The target is the uncharacterized protein YrdB from Escherichia coli.

Target sequence: MNQAIQFPDREEWDENKKCVCFPALVNGMQLTCAISGESLAYRFTGDTPEQWLASFRQHRWDLEEEAENLIQEQSEDDQGWVWLP

Starting nanobody, numbered sequentially along the chain: EVQLVESGGGVVQPGRSLRLSCAASGFTFRTHSMHWVRQAPGKGLEWIGNIFQLGRTKYNPSLKSLVTISRDDSTNTLYLQMNSLRAEDTAIYYCARRDGGRGRRGDVGAFAYWGKGTLVTVSS

In silico complex, binder last:
Amino acid sequence: MNQAIQFPDREEWDENKKCVCFPALVNGMQLTCAISGESLAYRFTGDTPEQWLASFRQHRWDLEEEAENLIQEQSEDDQGWVWLP
Amino acid sequence: EVQLVESGGGVVQPGRSLRLSCAASGFTFRTHSMHWVRQAPGKGLEWIGNIFQLGRTKYNPSLKSLVTISRDDSTNTLYLQMNSLRAEDTAIYYCARRDGGRGRRGDVGAFAYWGKGTLVTVSS
């Protein structure tokens, strides 16, 4: 199945879920992708939400490609979020 | 400077298996997704698959059952295991890394860094 997946150039830190959140548009419908601060620290180092956002921006292409793969595998949680490990 | 050096190619008989290696240097290997691509004689480039930073893999559907990509971050080495080789698998095999490009997402961008390739010839 061909899916049109686009990633707007937006991201933000979610203090409640301790993650960087970024949207995906899947056939025009938005869903939320997320990667925890802990995962960003493990992957790329960093100790603060500001540093984790910077790491996301610096590695955006790889992370969005990973999110695209997970979306194609229908790996949403029970709230419809796609979490990168 | 970024360097990628493939090895492990050679002449193999149909039905056999072969593991290719890619030695990476000049960048922090563990923080990058890595890719394998091949080019058969007279053909265009064919994407084989990739492996993400934490080891999740994605494969070209036409090759999914024949290949396995792995990485060893302690030795900065990317691997391609190929099984049940056929004559049509004869190709130059390259490892590649994308440009991480801040803030850019679109049609899958060109690979910014390539090895020189390793030739695999499947012949009886």
């Amino acid at each position: 199945m061909n899916q049109a997946i686009q990633f707007p150039d937006r991201e933000e830190w979610d203090e409640n879920k301790k993650c960087v959140c970024f949207p995906a548009l899947v056939n025009g419908m938005q869903l939320t992708c997320a990667i925890s601060g802990e995962s960003l620290a493990y992957r790329f180092t960093g100790d603060t939400p500001e540093q984790w956002l910077a790491s996301f921006r610096q590695h955006r292409w790889d992370l969005e490609e990973e999110a695209e793969n997970l979306i194609q595998e229908q790996s949403e949680d029970d709230q419809g979020w796609v979490w990168l490990p | 400077e970024v360097q990628l050096v493939e090895s492990g190619g050679g002449v193999v008989q149909p039905g056999r298996s072969l593991r290719l290696s890619c030695a990476a240097s000049g960048f922090t290997f563990r923080t990058h997704s890595m890719h394998w691509v091949r080019q058969a004689p007279g053909k265009g480039l064919e994407w084989i698959g990739n492996i993400f930073q934490l080891g999740r893999t994605k494969y070209n559907p036409s090759l999914k059952s024949l290949v396995t990509i792995s990485r060893d971050d302690s030795t900065n080495t990317l691997y391609l295991q190929m099984n049940s080789l056929r004559a049509e698998d004869t190709a130059i095999y390259y490892c590649a890394r994308r440009d991480g490009g801040r803030g850019r997402r679109g049609d899958v961008g060109a690979f910014a860094y390539w090895g020189k390739g390793t030739l695999v010839t499947v012949s009886s």

All structures and binding changes here are computed predictions rather than measurements.

## Mutant 1: R98N

The R98N substitution reduces predicted affinity for the target. It replaces a long, positive side chain in the binder's CDR3 with a short, neutral one. Neither version is placed reliably on YrdB, so contacts can't tell us why. The starting design remains our baseline, the best so far.

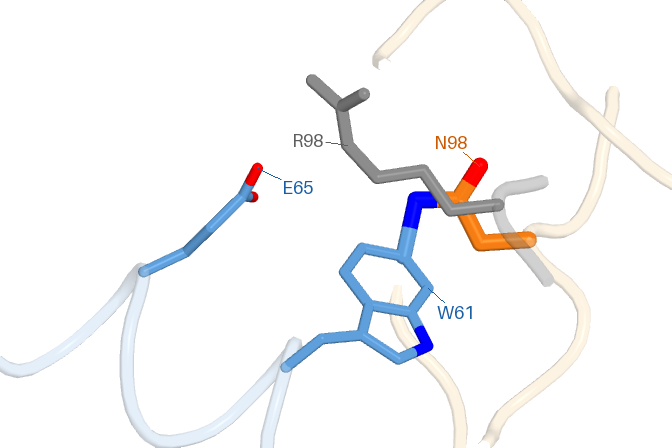
R98N near target Trp61 and Glu65, with the old side chain gray, the new one orange and target residues blue. Each close-up shows one of several predicted models, with close polar atoms joined by dashes; the text follows the consensus of the predictions, so the two can differ.

## Mutant 2: K58R and V108I

For the K58R and V108I variant, predicted affinity improves greatly. We now have a credible complex. Arg58 in CDR2 forms salt bridges with target Glu65 and Glu68 and rests against Asn69, while Ile108 in CDR3 makes no consistent contact. Arginine's broad, charged tip suits neighbouring carboxylates, though this mutant alone can't separate the edits. Both enter the baseline.

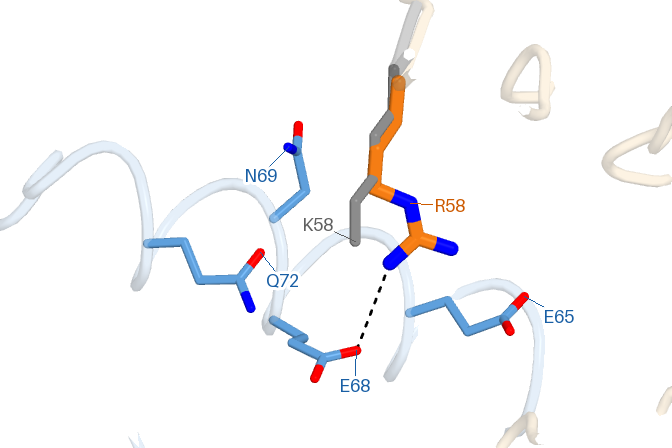
K58R with target Glu65, Glu68, Asn69 and Gln72.

## Mutant 3: G106R

As a result of G106R, predicted affinity holds. Gly106 in CDR3 has no lasting partner, and the arginine only grazes target Trp61. Binder Arg102 gains salt bridges to target Asp9 and Glu11, but binder Arg98 loses its packing against Trp61, so the shifts may cancel. We keep glycine.

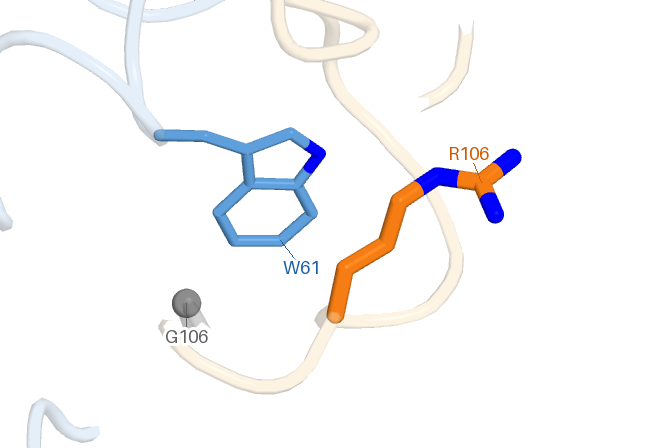
G106R with target Trp61, the old binder superimposed on the new pose.

## Mutant 4: G103P

The predicted effect of G103P on binding is positive. This CDR3 glycine brushes target Trp61, and proline makes similarly faint contact with Asp9, Arg60 and Trp61. Next door, binder Arg102 now leans on Trp61. Proline restricts the backbone, so it may hold the loop in a useful shape. We carry it forward.

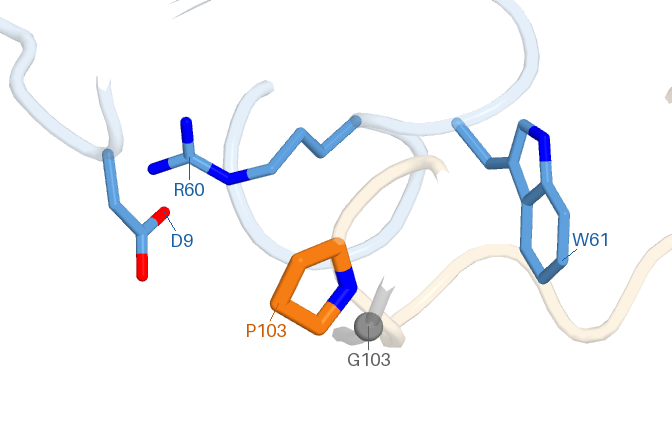
G103P with target Asp9, Arg60 and Trp61.

## Mutant 5: S33A and G100E

After S33A and G100E, the modelled interface is plausibly much less stable. In the baseline, Ser33 of CDR1 packs against target Asp62 and hydrogen-bonds to it through its backbone. Gly100 of CDR3 pairs backbone to backbone with target Arg60 and Trp61. The mutant has no dependable pose. Glutamate may crowd that close approach, or the serine hydroxyl may be missed. We take neither edit.

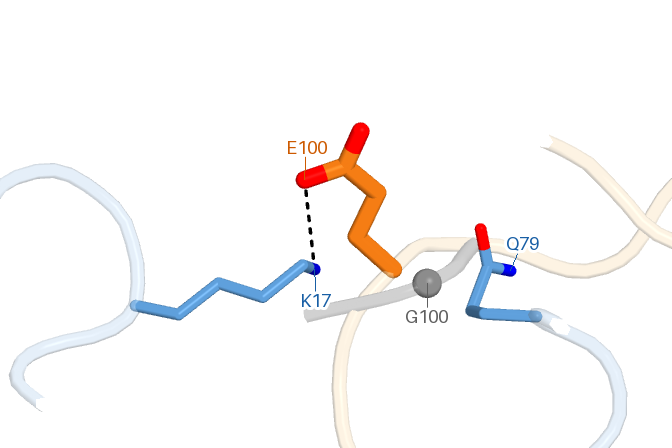
G100E with target Lys17 and Gln79, the old binder superimposed on the new pose.

## Mutant 6: Q53V

Put simply, with Q53V this binder is predicted to stick about as before. Gln53 in CDR2 hydrogen-bonds to target Arg43 and lies against Phe44, whereas valine only skims Arg43. New contacts elsewhere may compensate, including a salt bridge from binder Arg56 to target Glu66. The baseline stands.

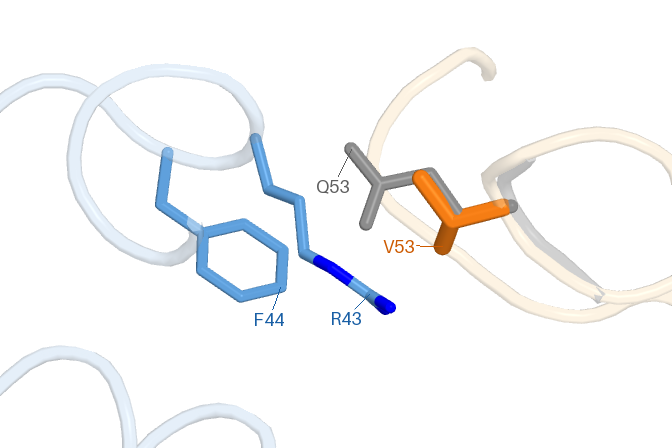
Q53V with target Arg43 and Phe44.

## Mutant 7: Q53D and R58V

Together, the Q53D and R58V substitutions are roughly neutral for predicted affinity. Valine gives up the salt bridges to target Glu65 and Glu68. Aspartate makes one with target Arg43, although it also sits near the like-charged Glu66, and binder Trp47 and Pro61 pick up target Met1. Gains may offset losses here, and we adopt neither edit.

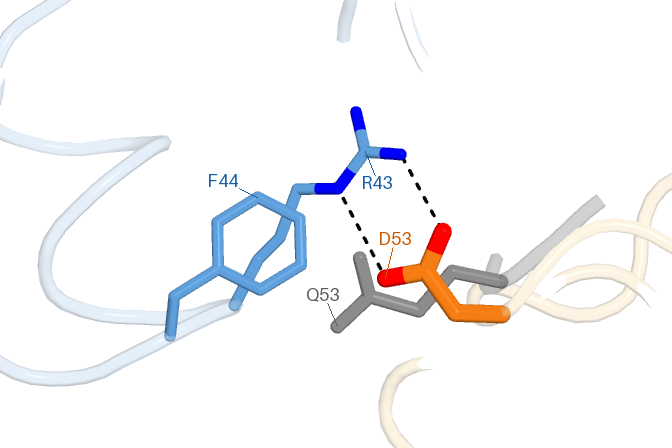
Q53D with target Arg43 and Phe44.

## Mutant 8: Q53V and R58K

For the Q53V and R58K variant, predicted affinity declines sharply. Valine again hardly reaches target Arg43. Lysine keeps the positive charge, yet loses the bridges to target Glu65 and Glu68 and merely brushes Asn69 and Gln72. Since Q53V alone is neutral, suspicion falls on the lysine. We discard the pair.

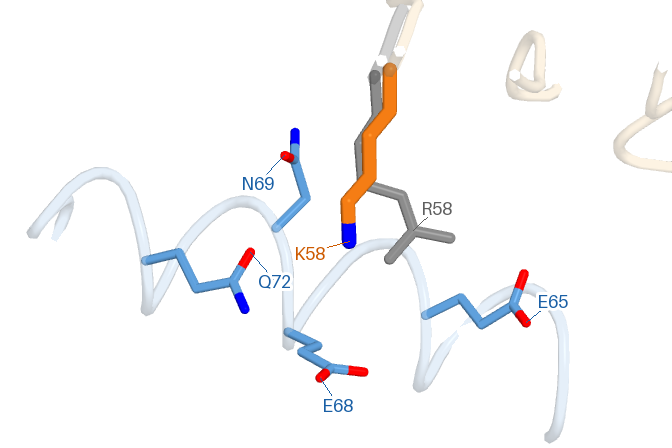
R58K with target Glu65, Glu68, Asn69 and Gln72.

## Mutant 9: G101W

With G101W, expected affinity holds. Gly101 in CDR3 shares a backbone hydrogen bond with target Gln58. Tryptophan loses it and, for all its bulk, only glances off target Trp61. New salt bridges from binder Arg56 and Arg102 to target Glu66 and Glu68, respectively, may make up the difference. Glycine stays.

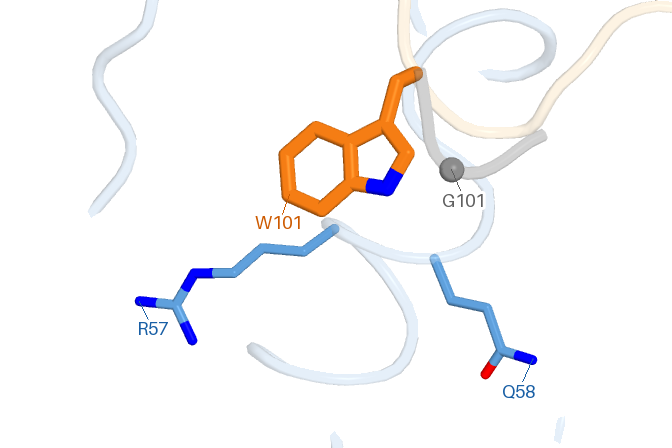
G101W with target Arg57 and Gln58.

## Mutant 10: T31N and R105W

The computed effect of T31N and R105W on binding is strongly negative. Thr31 in CDR1 nestles against target Phe44, with its backbone hydrogen-bonded to His59, while Arg105 in CDR3 has no regular partner. After the edits, no convincing complex emerges. The more polar asparagine may suit Phe44 poorly, or tryptophan may disturb CDR3. Both are dropped.

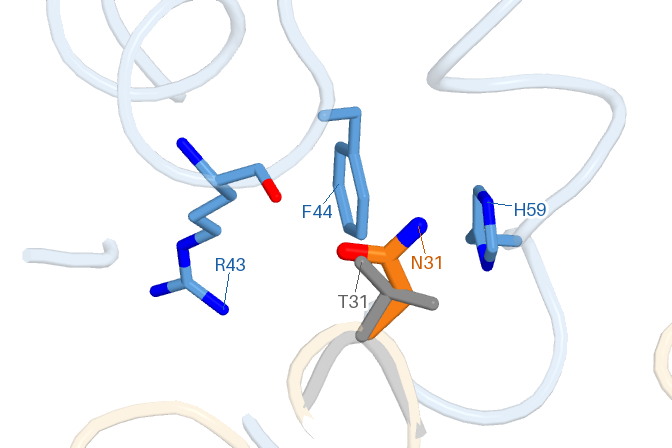
T31N with target Arg43, Phe44 and His59.

## Mutant 11: Q53E

After Q53E, the interface is predicted to be far less stable. The amide that meets target Arg43 and Phe44 becomes a carboxylate, and the pose turns uncertain. Remember that valine is tolerated here, as is aspartate alongside R58V, so charge alone is an incomplete explanation. Perhaps the longer acid puts its charge somewhere less favorable, but we have no contacts to confirm that. We keep glutamine.

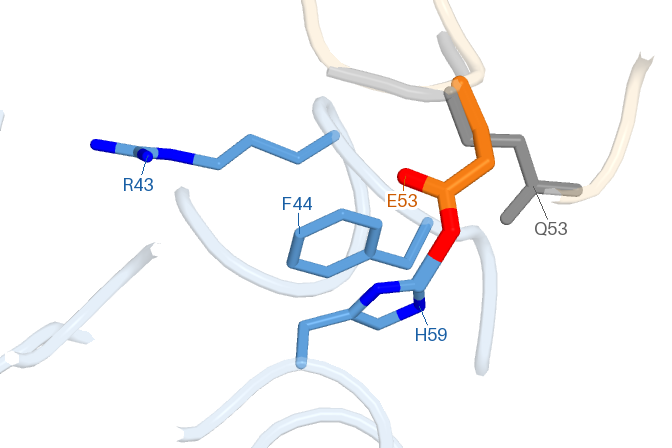
Q53E with target Arg43, Phe44 and His59, the old binder superimposed on the new pose.

## Mutant 12: R58K

Put simply, R58K is predicted to make this binder stick much less tightly. Without the arginine that engages target Glu65, Glu68 and Asn69, the binder finds no reliable placement, even with Ile108 present. This isolates position 58 and supports K58R as the main source of the earlier gain. Arginine's flat guanidinium can probably share hydrogen bonds between the glutamates in a way lysine's amine cannot. Arginine stays.

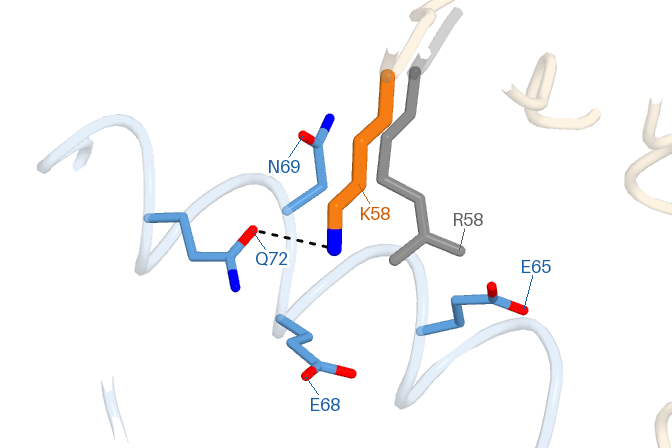
R58K beside target Glu65, Glu68, Asn69 and Gln72.

## Mutant 13: H32Y and D99R

The H32Y and D99R substitutions enhance predicted affinity. Both turn marginal contacts into packing: Tyr32 in CDR1 against target His59, and Arg99 in CDR3 against target Trp61. Backbone pairing with Trp61 also shifts from binder Gly100 to Gly101. The larger side chains plausibly cover these aromatic rings better, though we can't assign the credit to either one. Both join the baseline.

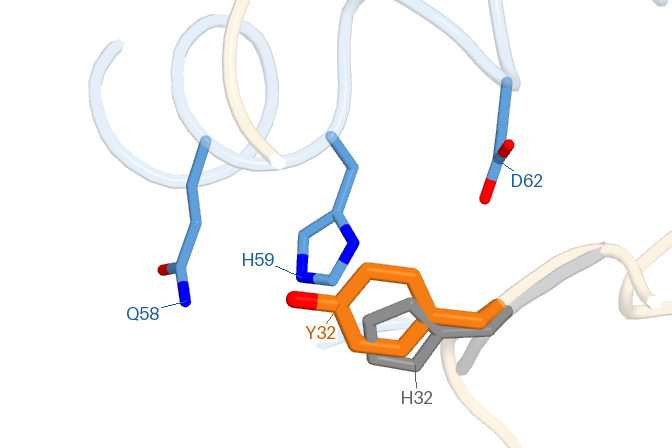
H32Y with target Gln58, His59 and Asp62.

## Mutant 14: R58K and P103G

For the R58K and P103G variant, predicted affinity declines. Lysine still lies against target Asn69 and adds a hydrogen bond to Gln72, but the salt bridge to Glu65 is gone. Glycine gives up the packing that proline now makes with target Trp61 and Glu64. Both reversals could contribute, given the earlier single edits, and we keep neither.

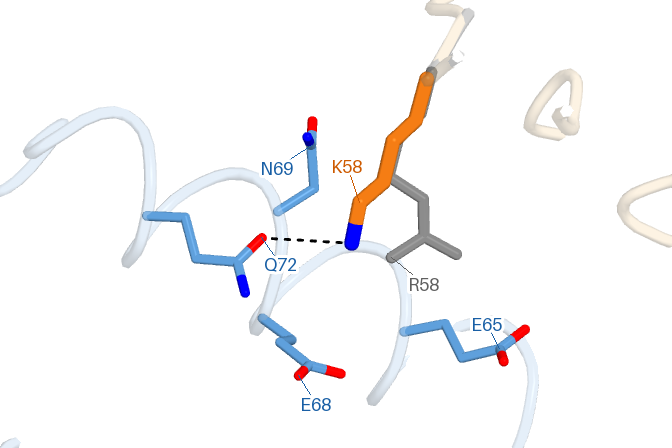
R58K near target Glu65, Glu68, Asn69 and Gln72.

## Mutant 15: A110G

After A110G, computed affinity holds. Either residue at this CDR3 position scarcely meets target Trp61. Binder Gly100 regains its backbone pairing with target Arg60 and Trp61, while binder His35 and Arg99 lose contacts with Glu65 and Trp61, respectively. It looks like an even trade, and the baseline is unchanged.

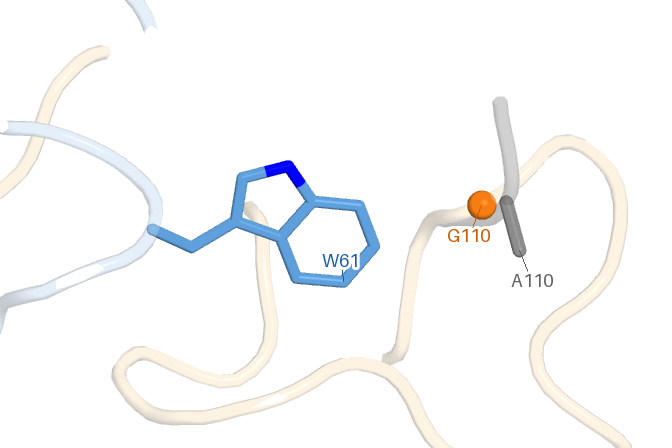
A110G with target Trp61.

## What the predictions favor

Our best design is mutant 13, which carries H32Y, K58R, D99R, G103P and V108I and is predicted to bind far better than the start.

Final sequence: EVQLVESGGGVVQPGRSLRLSCAASGFTFRTYSMHWVRQAPGKGLEWIGNIFQLGRTRYNPSLKSLVTISRDDSTNTLYLQMNSLRAEDTAIYYCARRRGGRPRRGDIGAFAYWGKGTLVTVSS

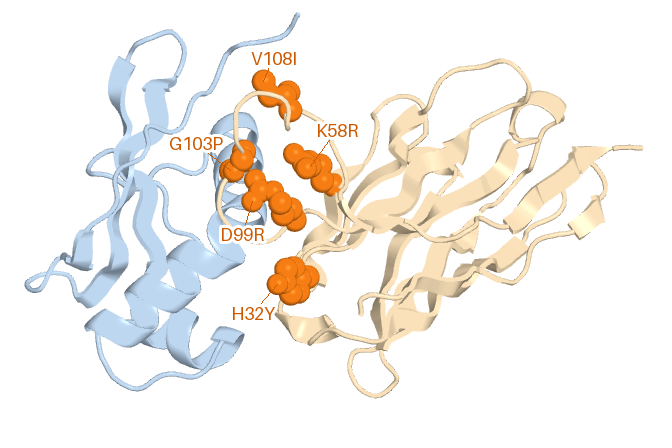
The final complex, with the target pale blue, the binder pale orange and side chains that differ from the start as orange spheres.

So what does YrdB want? Along its acidic helix, the predictions favor arginines: binder Arg58 and Arg98 meet target Glu65, and Arg56 meets Glu73, with binder Phe52 packed alongside. Position 58 has the strongest evidence. Lysine fares worse there in every comparison, although valine is tolerated in company with Q53D.

Around target Trp61, they favor a closely fitting CDR3, with proline at 103 and backbone hydrogen bonds from Gly100 or Gly101. Binder Arg99 and Tyr32, tested only together, add packing against target Trp61 and His59. Binder Thr31, Ser33 and Leu54 supply further contacts at target Phe44, Asp62 and Tyr42, respectively.

Finally, the predictions argue against lysine at binder position 58, glutamate at 53, and the pairs S33A with G100E and T31N with R105W. The bulkier residues tried at 101 and 106 bring no predicted gain.